Designing a minibinder against a Planctomycetota tail terminator

The target is a tail terminator from Planctomycetota, possibly a single domain of it.

Target sequence: MSTVIEITDAVVGALNGHAFSQPFTADRCYVPAFDLKDMKDLHVTVVPRGLEMTTASRSLLQDDVQIDVAVQKKLPADASGDKAAIDVLMGLVQEIADFVRATGRFGDMVWVKTENKPIYSPEHLEQLRQFTAVLTLTLRAMR

Starting binder: STEYEKELRKLWSIAAFFLDEPKQIIWNVSMQFFEDNPEISEETQQEIQQKIIETYEENGGMTEEEFIRIILEVIAEN

Modelled complex:
């Protein structure tokens, strides 16, 4: 059975092996940290979130792993362009969600669902002038 | 000590924007801190993790201050 870290790295590899509408190199982090000097760049970060182990039947175990894909980009201090910028970034978020579903498998785990909650963070936009969106992937293995 | 403390506070602040549950924040900040500071031995990392788990279970939770204190105390002992 693959560890949460190994599955997180499988997601990173899949994202980095696919061409999206905007270039990025995804990276694994435990905290999607960003420095002020890097704020202009688009950041795609894959974050291990949790593992849940349950029984699926009397003789079958189910392991669920949650992985976050965080999409972050600093926006200009002048908010006049925000709607257009957010629309483009939400388009990229949708591309990533569609790609993950289409890929269907990461390591020995199968994609179950993707959640986008929140769609983006109004708090990060207001407080940090930063677009932040998070996709939470649920991946599953039976053993 | 002072440098580790500043780093831990920064990591905690960022993690709290993304994560809802204290256990998630604690685990993710710990792992990022260890990745950022590879001079901390695996044995010390394991000791920190064990002490965090024990304290969390004993107290039914853990504050940012308690989390930082545990890490700094274990590092100082090693």
């Amino acid at each position: 059975m693959s560890t949460v870290i190994e599955i997180t790295d499988a997601v990173v590899g899949a994202l980095n092996g696919h061409a999206f509408s905007q270039p990025f190199t995804a990276d694994r982090c435990y905290v999607p940290a960003f420095d002020l000097k890097d704020m202009k760049d688009l950041h795609v970060t894959v974050v291990p979130r949790g593992l849940e182990m349950t029984t699926a039947s009397r003789s079958l175990l189910q392991d669920d792993v949650q992985i976050d894909v965080a999409v972050q980009k600093k926006l200009p201090a002048d908010a006049s362009g925000d709607k257009a910028a957010i629309d483009v970034l939400m388009g990229l978020v949708q591309e990533i969600a569609d790609f993950v579903r289409a890929t269907g498998r990461f390591g020995d785990m199968v994609w179950v669902k993707t959640e986008n909650k929140p769609i983006y963070s109004p708090e990060h936009l207001e407080q940090l002038r930063q677009f932040t969106a998070v996709l939470t992937l649920t991946l599953r293995a039976m053993r | 000590s002072t440098e580790y403390e500043k780093e831990l506070r920064k990591l905690w602040s960022i993690a709290a924007f993304f994560l809802d549950e204290p256990k998630q924040i604690i685990w993710n900040v710990s792992m990022q801190f260890f990745e950022d500071n590879p001079e901390i031995s695996e044995e010390t990392q394991q000791e920190i993790q064990q002490k965090i788990i024990e304290t969390y279970e004993e107290n039914g939770g853990m504050t940012e201050e308690e989390f930082i204190r545990i890490i700094l105390e274990v590092i100082a002992e090693n």

All structures and binding outcomes here are computer predictions, not measurements.

Step 1. The binder is altered by Met31 to Ile, and its predicted grip on the target loosens. Met31, in the second helix, lies against Tyr30 in a target loop. With isoleucine, the model cannot place the binder reliably. A long, flexible side chain may fit against that ring better than a short, branched one. The starting design remains the running best.

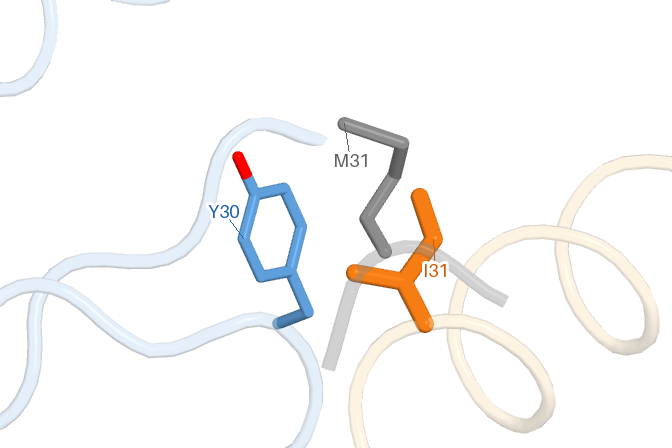
Binder Met31 to Ile beside target Tyr30, with the old side chain gray, the new one orange and target residues blue. These views use one predicted model apiece and draw its polar contacts as dashes; the text counts only contacts that most of the models share.

Step 2. The model says Phe18 to Ile leaves the interface about as strong as before. From the binder's first helix, Phe18 touches target Pro32, Gln72, His124, Thr132 and Val134. Isoleucine keeps Pro32 and Val134, adds Asp68, and hydrogen bonds through its backbone to target Arg49. Small gains by its neighbors may offset the lost ring. The change is not kept.

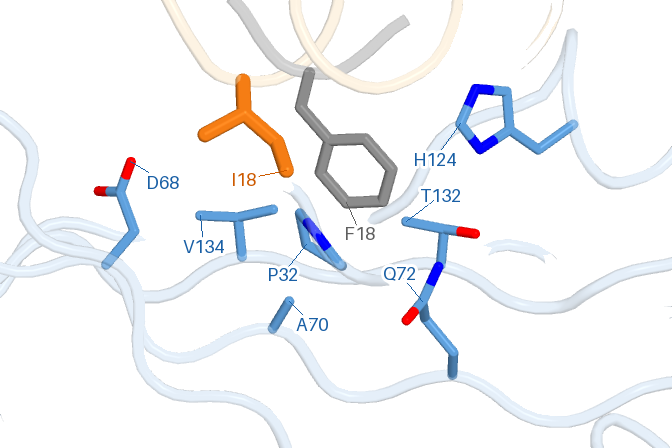
Binder Phe18 to Ile among target Pro32, Asp68, Gln72, His124 and Val134.

Step 3. Next is the variant with Ile14 to Glu and Gln24 to Asp. The predicted verdict is an impaired binder. Ile14, in the first helix, rests on target Val31 and Ala33, while Gln24, in the second, only grazes target Arg49. The variant has no dependable bound structure. Placing a charge on a nonpolar patch is a plausible cause, though the changes are not separated. Both are dropped.

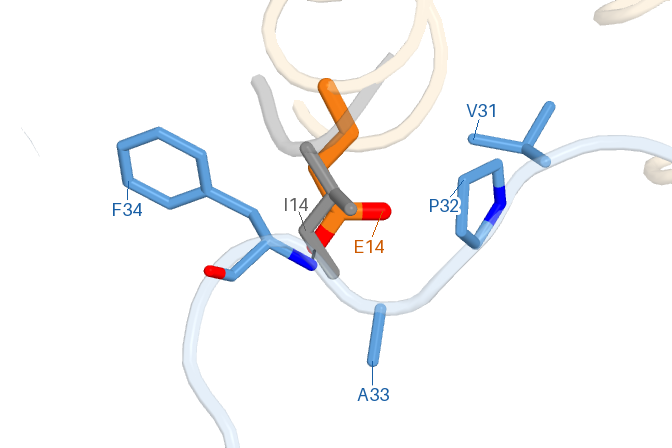
Binder Ile14 to Glu near target Val31, Pro32, Ala33 and Phe34.

Step 4. Taken together, Lys23 to Glu and Ile53 to Lys appear to favor binding in the model. These positions, in the binder's second and third helices, make no lasting contact with the target before or after, and binder Phe18 loses its contact with target Gln72. The contacts do not explain the gain. Both changes enter the running best.

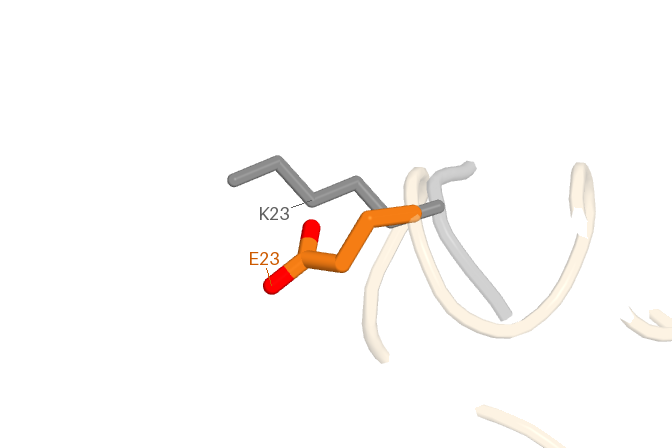
Binder Lys23 to Glu, with no target residue near enough to draw.

Step 5. Consider Phe17 to Val, Gln24 to Met and Gln32 to Leu: the predicted binding is probably far looser than in the running best. Binder Phe17 leans on target His124, and Gln24 skims Arg49. Binder Gln32 lies against target Tyr30 and Val31 and hydrogen bonds to their backbone, which a leucine side chain cannot do. That loss may matter, as may the missing ring at 17. The variant's placement is uncertain, and it is discarded.

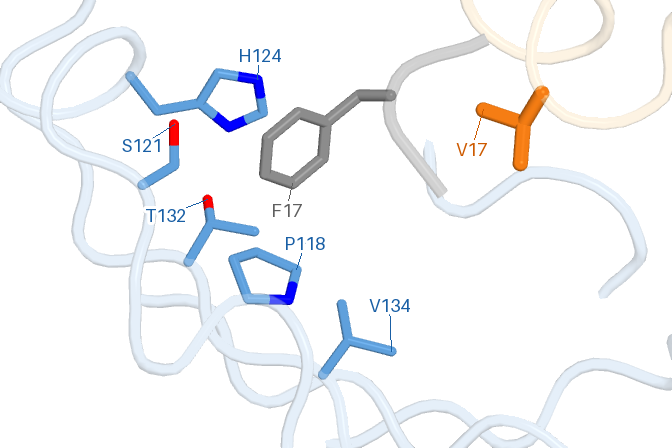
Binder Phe17 to Val, laid onto the earlier design's pose, near target Pro118, Ser121 and His124.

Step 6. The binder is altered by Lys10 to Phe and Met31 to Ile, and its modelled grip becomes much looser. Lys10, in the first helix, only brushes target Phe34 and Asp35, while Met31 rests on Tyr30. No clear binding arrangement emerges. Isoleucine at 31 is already unfavorable alone, so this says little about phenylalanine at 10. Neither is kept.

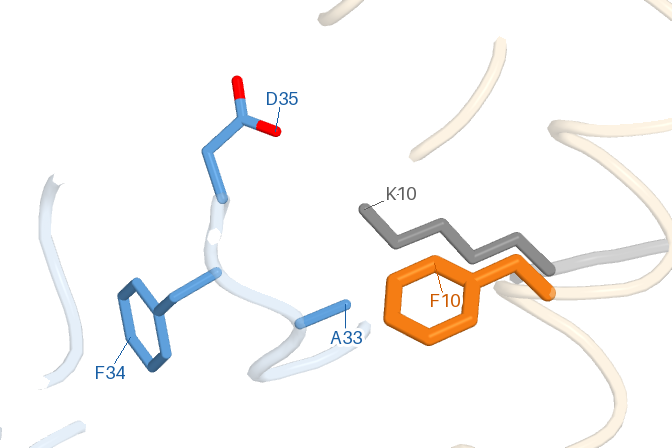
Binder Lys10 to Phe near target Ala33, Phe34 and Asp35.

Step 7. The model says Asn28 to Met with Gln32 to Trp greatly weakens the interface. Both original amides, on the binder's second helix, hydrogen bond to the target's backbone: Asn28 at Tyr30 and Pro48, Gln32 at Tyr30 and Val31. The variant cannot be positioned with confidence. Bulkier, largely nonpolar replacements probably leave those backbone groups without partners. The pair is rejected.

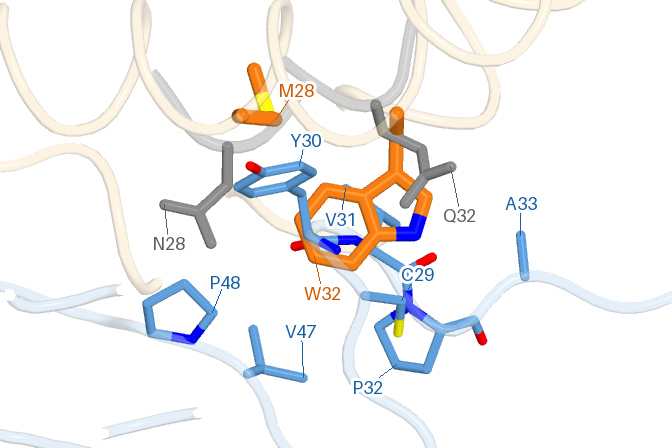
Binder Asn28 to Met and Gln32 to Trp, laid onto the earlier design's pose, near target Tyr30, Val31 and Pro48.

Step 8. Now comes the Phe18 to Trp variant. The predicted verdict is an improved binder. Tryptophan keeps the contacts with target Pro32 and Val134 and gives up Thr132. Elsewhere, binder Ile14 trades target Ala33 for Phe34, Glu23 reaches Met53, and Trp27 reaches Gly50. Since isoleucine does about as well as phenylalanine here, size alone is not the rule; the indole may seat the neighboring residues better. Trp18 is carried forward.

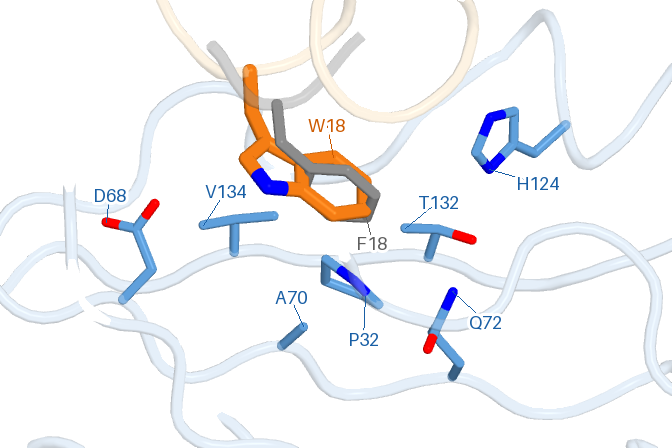
Binder Phe18 to Trp among target Pro32, Gln72, Thr132 and Val134.

Step 9. Taken on its own, Ala15 to Ser appears to disfavor binding strongly in the model. Ala15, in the binder's first helix, sits against target Val31, and with serine no reliable complex is found. The added hydroxyl probably suits this nonpolar contact poorly, and serine also stabilizes helices less well than alanine. Ala15 stays.

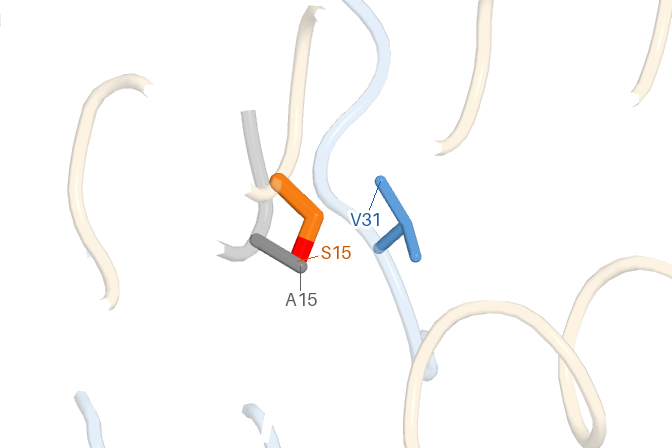
Binder Ala15 to Ser beside target Val31.

Step 10. Consider Met31 to Arg: the predicted binding is probably far looser than in the running best. Methionine's contact with target Tyr30 gives way to an uncertain placement of the whole binder. Arginine is long and flexible too, but charged, so the site seems to need a nonpolar side chain as well as the right shape. Met31 stays.

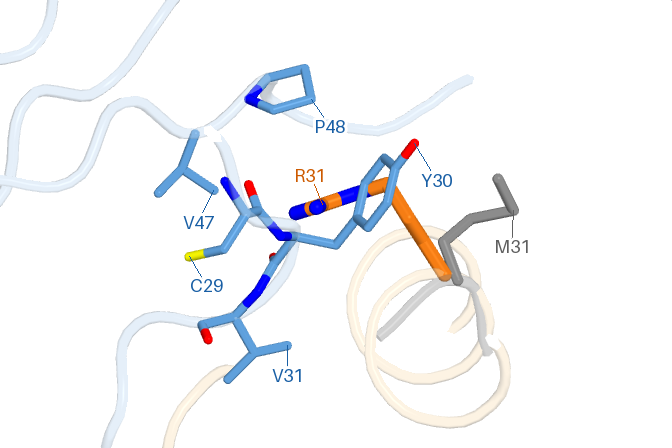
Binder Met31 to Arg, laid onto the earlier design's pose, near target Tyr30, Val47 and Pro48.

Step 11. The binder is altered by Ile14 to Val and Met31 to Leu, and its computed grip loosens sharply. Both replacements keep the old partners: target Val31 and Phe34 for position 14, and Tyr30 for position 31. However, binder Glu23 leaves target Met53, Trp27 leaves Tyr30, and Asn28 loses a hydrogen bond to the Gly50 backbone. Even conservative changes seem able to unseat the second helix, though neither can be blamed alone. Both are dropped.

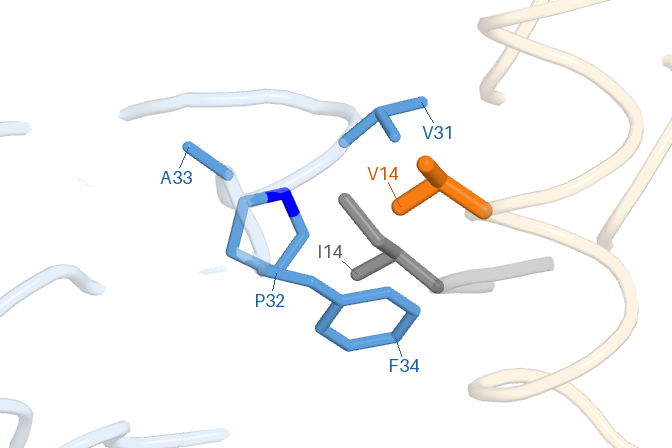
Binder Ile14 to Val near target Val31 and Phe34.

Step 12. The model says Leu19 to Phe strengthens the interface. Leu19, in the loop after the binder's first helix, touches target Arg49; phenylalanine keeps that contact and also reaches Val47 on a strand. The binder shifts, so that Glu23 parts from target Met53, and Trp27 and Asn28 from Gly50. The ring's wider nonpolar contact may outweigh these losses. Phe19 joins the running best.

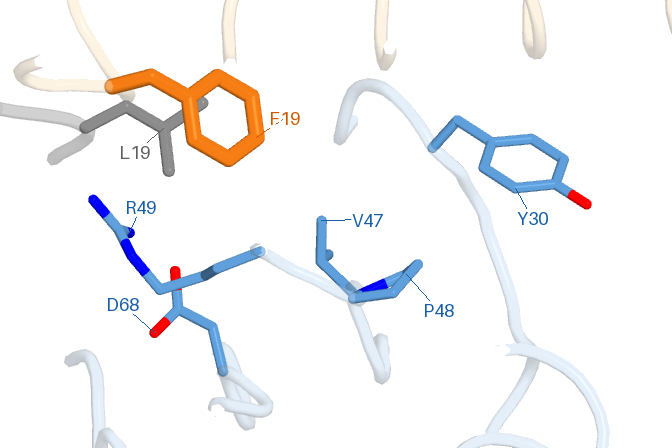
Binder Leu19 to Phe near target Val47, Pro48 and Arg49.

Step 13. Next is the variant with Lys10 to Arg and Ser13 to Gly. The predicted verdict is a roughly equivalent binder. Neither first-helix position holds a steady contact with the target, before or after, which may explain the tolerance. The running best is unchanged.

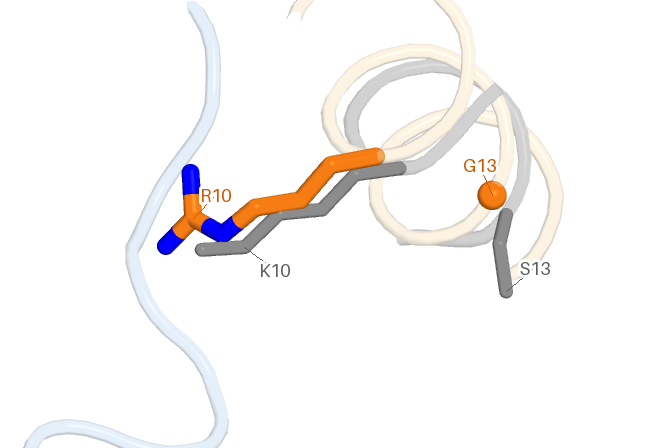
Binder Lys10 to Arg and Ser13 to Gly, with no target residue within drawing range.

Step 14. Taken together, Phe19 to Trp and Gln32 to Trp appear to disfavor binding heavily in the model. Binder Phe19 lies on target Val47 and Arg49, and Gln32 bonds to the backbone of Tyr30 and Val31. The variant has no trustworthy bound structure. Losing the amide at 32 is again a suspect, but tryptophan may also crowd position 19. Neither is kept.

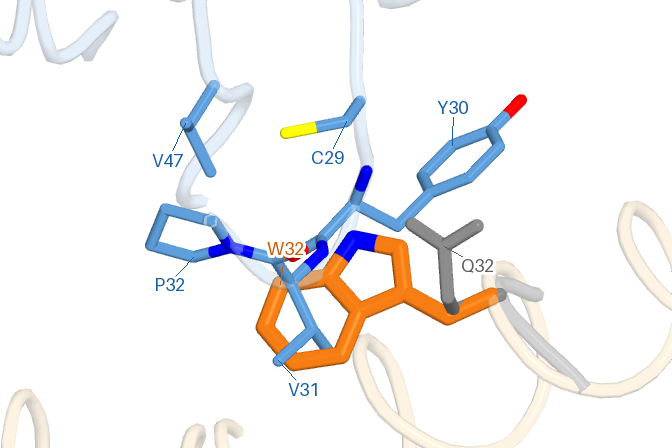
Binder Gln32 to Trp, laid onto the earlier design's pose, near target Tyr30, Val31 and Pro32.

Step 15. Consider Ala76 to Glu: the predicted binding is probably indistinguishable from that of the running best. Neither side chain at this position in the binder's fourth helix engages the target, so the new charge presumably faces solvent. The change is not adopted.

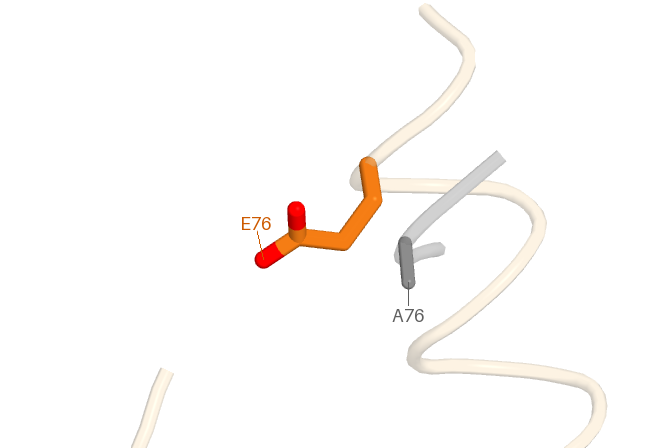
Binder Ala76 to Glu, with no target residue close enough to show.

Step 16. The binder is altered by Phe19 to Trp, Met31 to Phe and Glu35 to Leu, and its predicted grip becomes far looser. Binder Phe19 covers target Val47 and Arg49, Met31 and Glu35 both touch Tyr30, and Glu35 forms a salt bridge with target Arg28. The model cannot settle on a placement. Leucine cannot form that bridge, and the larger rings may not fit, but the effects are inseparable. All three are dropped.

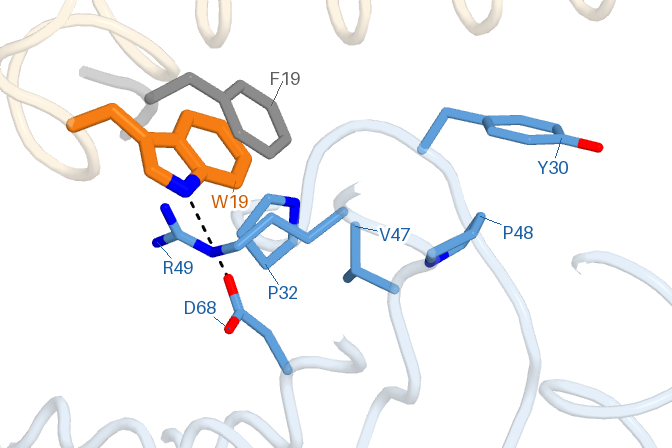
Binder Phe19 to Trp near target Tyr30, Val47 and Arg49.

Step 17. The model says Ala16 to Lys, Gln49 to Leu and Glu54 to Asp together strengthen the interface. These positions, in the binder's first and third helices, start without steady target contacts, and afterward only Leu49 grazes target Met53. Binder Ala15 regains target Val31 and Glu23 regains Met53, while Ile14 leaves Phe34. Binder Trp18 swaps a hydrogen bond with target Asp68 for one with the Pro32 backbone. The benefit seems indirect and cannot be assigned to one change. All three are kept.

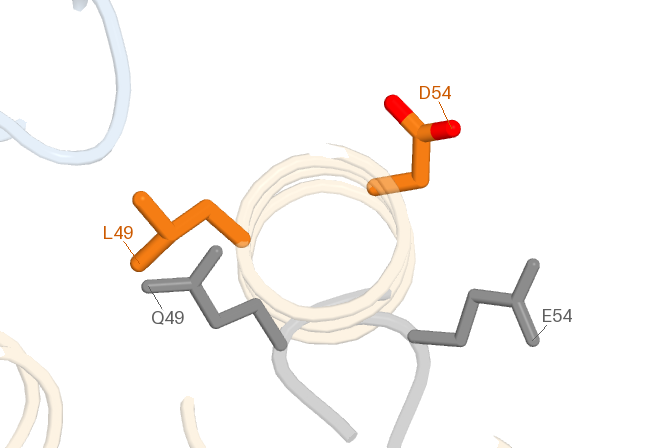
Binder Gln49 to Leu and Glu54 to Asp, with no target residue near enough to draw.

The design from step 17 is the best overall, with a confidently modelled interface and far better predicted binding than the start. It carries Ala16 to Lys, Phe18 to Trp, Leu19 to Phe, Lys23 to Glu, Gln49 to Leu, Ile53 to Lys and Glu54 to Asp.

Final binder: STEYEKELRKLWSIAKFWFDEPEQIIWNVSMQFFEDNPEISEETQQEILQKIKDTYEENGGMTEEEFIRIILEVIAEN

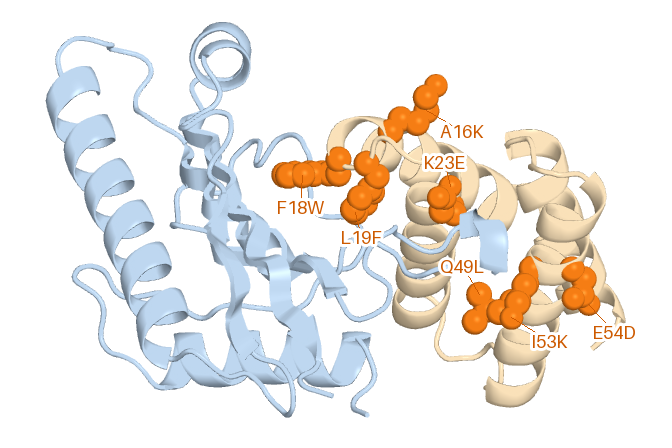
The whole final complex, with the target pale blue, the binder pale orange and side chains that differ from the start as orange spheres.

The predictions favor a binder that holds the target's Tyr30 to Phe34 loop with two helices. On the first, nonpolar Leu11, Ile14 and a small Ala15 cover target Val31, and Phe17 meets Phe34 and His124. Position 18 does best with tryptophan, which lies against target Pro32, Ala70, Gln72 and Val134. Just beyond it, phenylalanine at 19 suits target Val47 and Arg49.

On the second helix, the favored design keeps Trp27 spread over target Tyr30 and the stretch from Pro48 to Met53, with an unbranched, nonpolar Met31 against Tyr30. The amides of binder Asn28 and Gln32 bond to the target's backbone, and the acidic Glu35 pairs with target Arg28. The third helix adds contacts with target Met53 and Thr54.

The predictions argue most directly against serine at binder position 15 and isoleucine or arginine at 31. With less certainty, because these come only in combinations, they also disfavor a charge at 14, a smaller residue at 17, tryptophan at 19, leucine or phenylalanine at 31, and replacing the polar groups at 28, 32 and 35 with hydrophobic ones.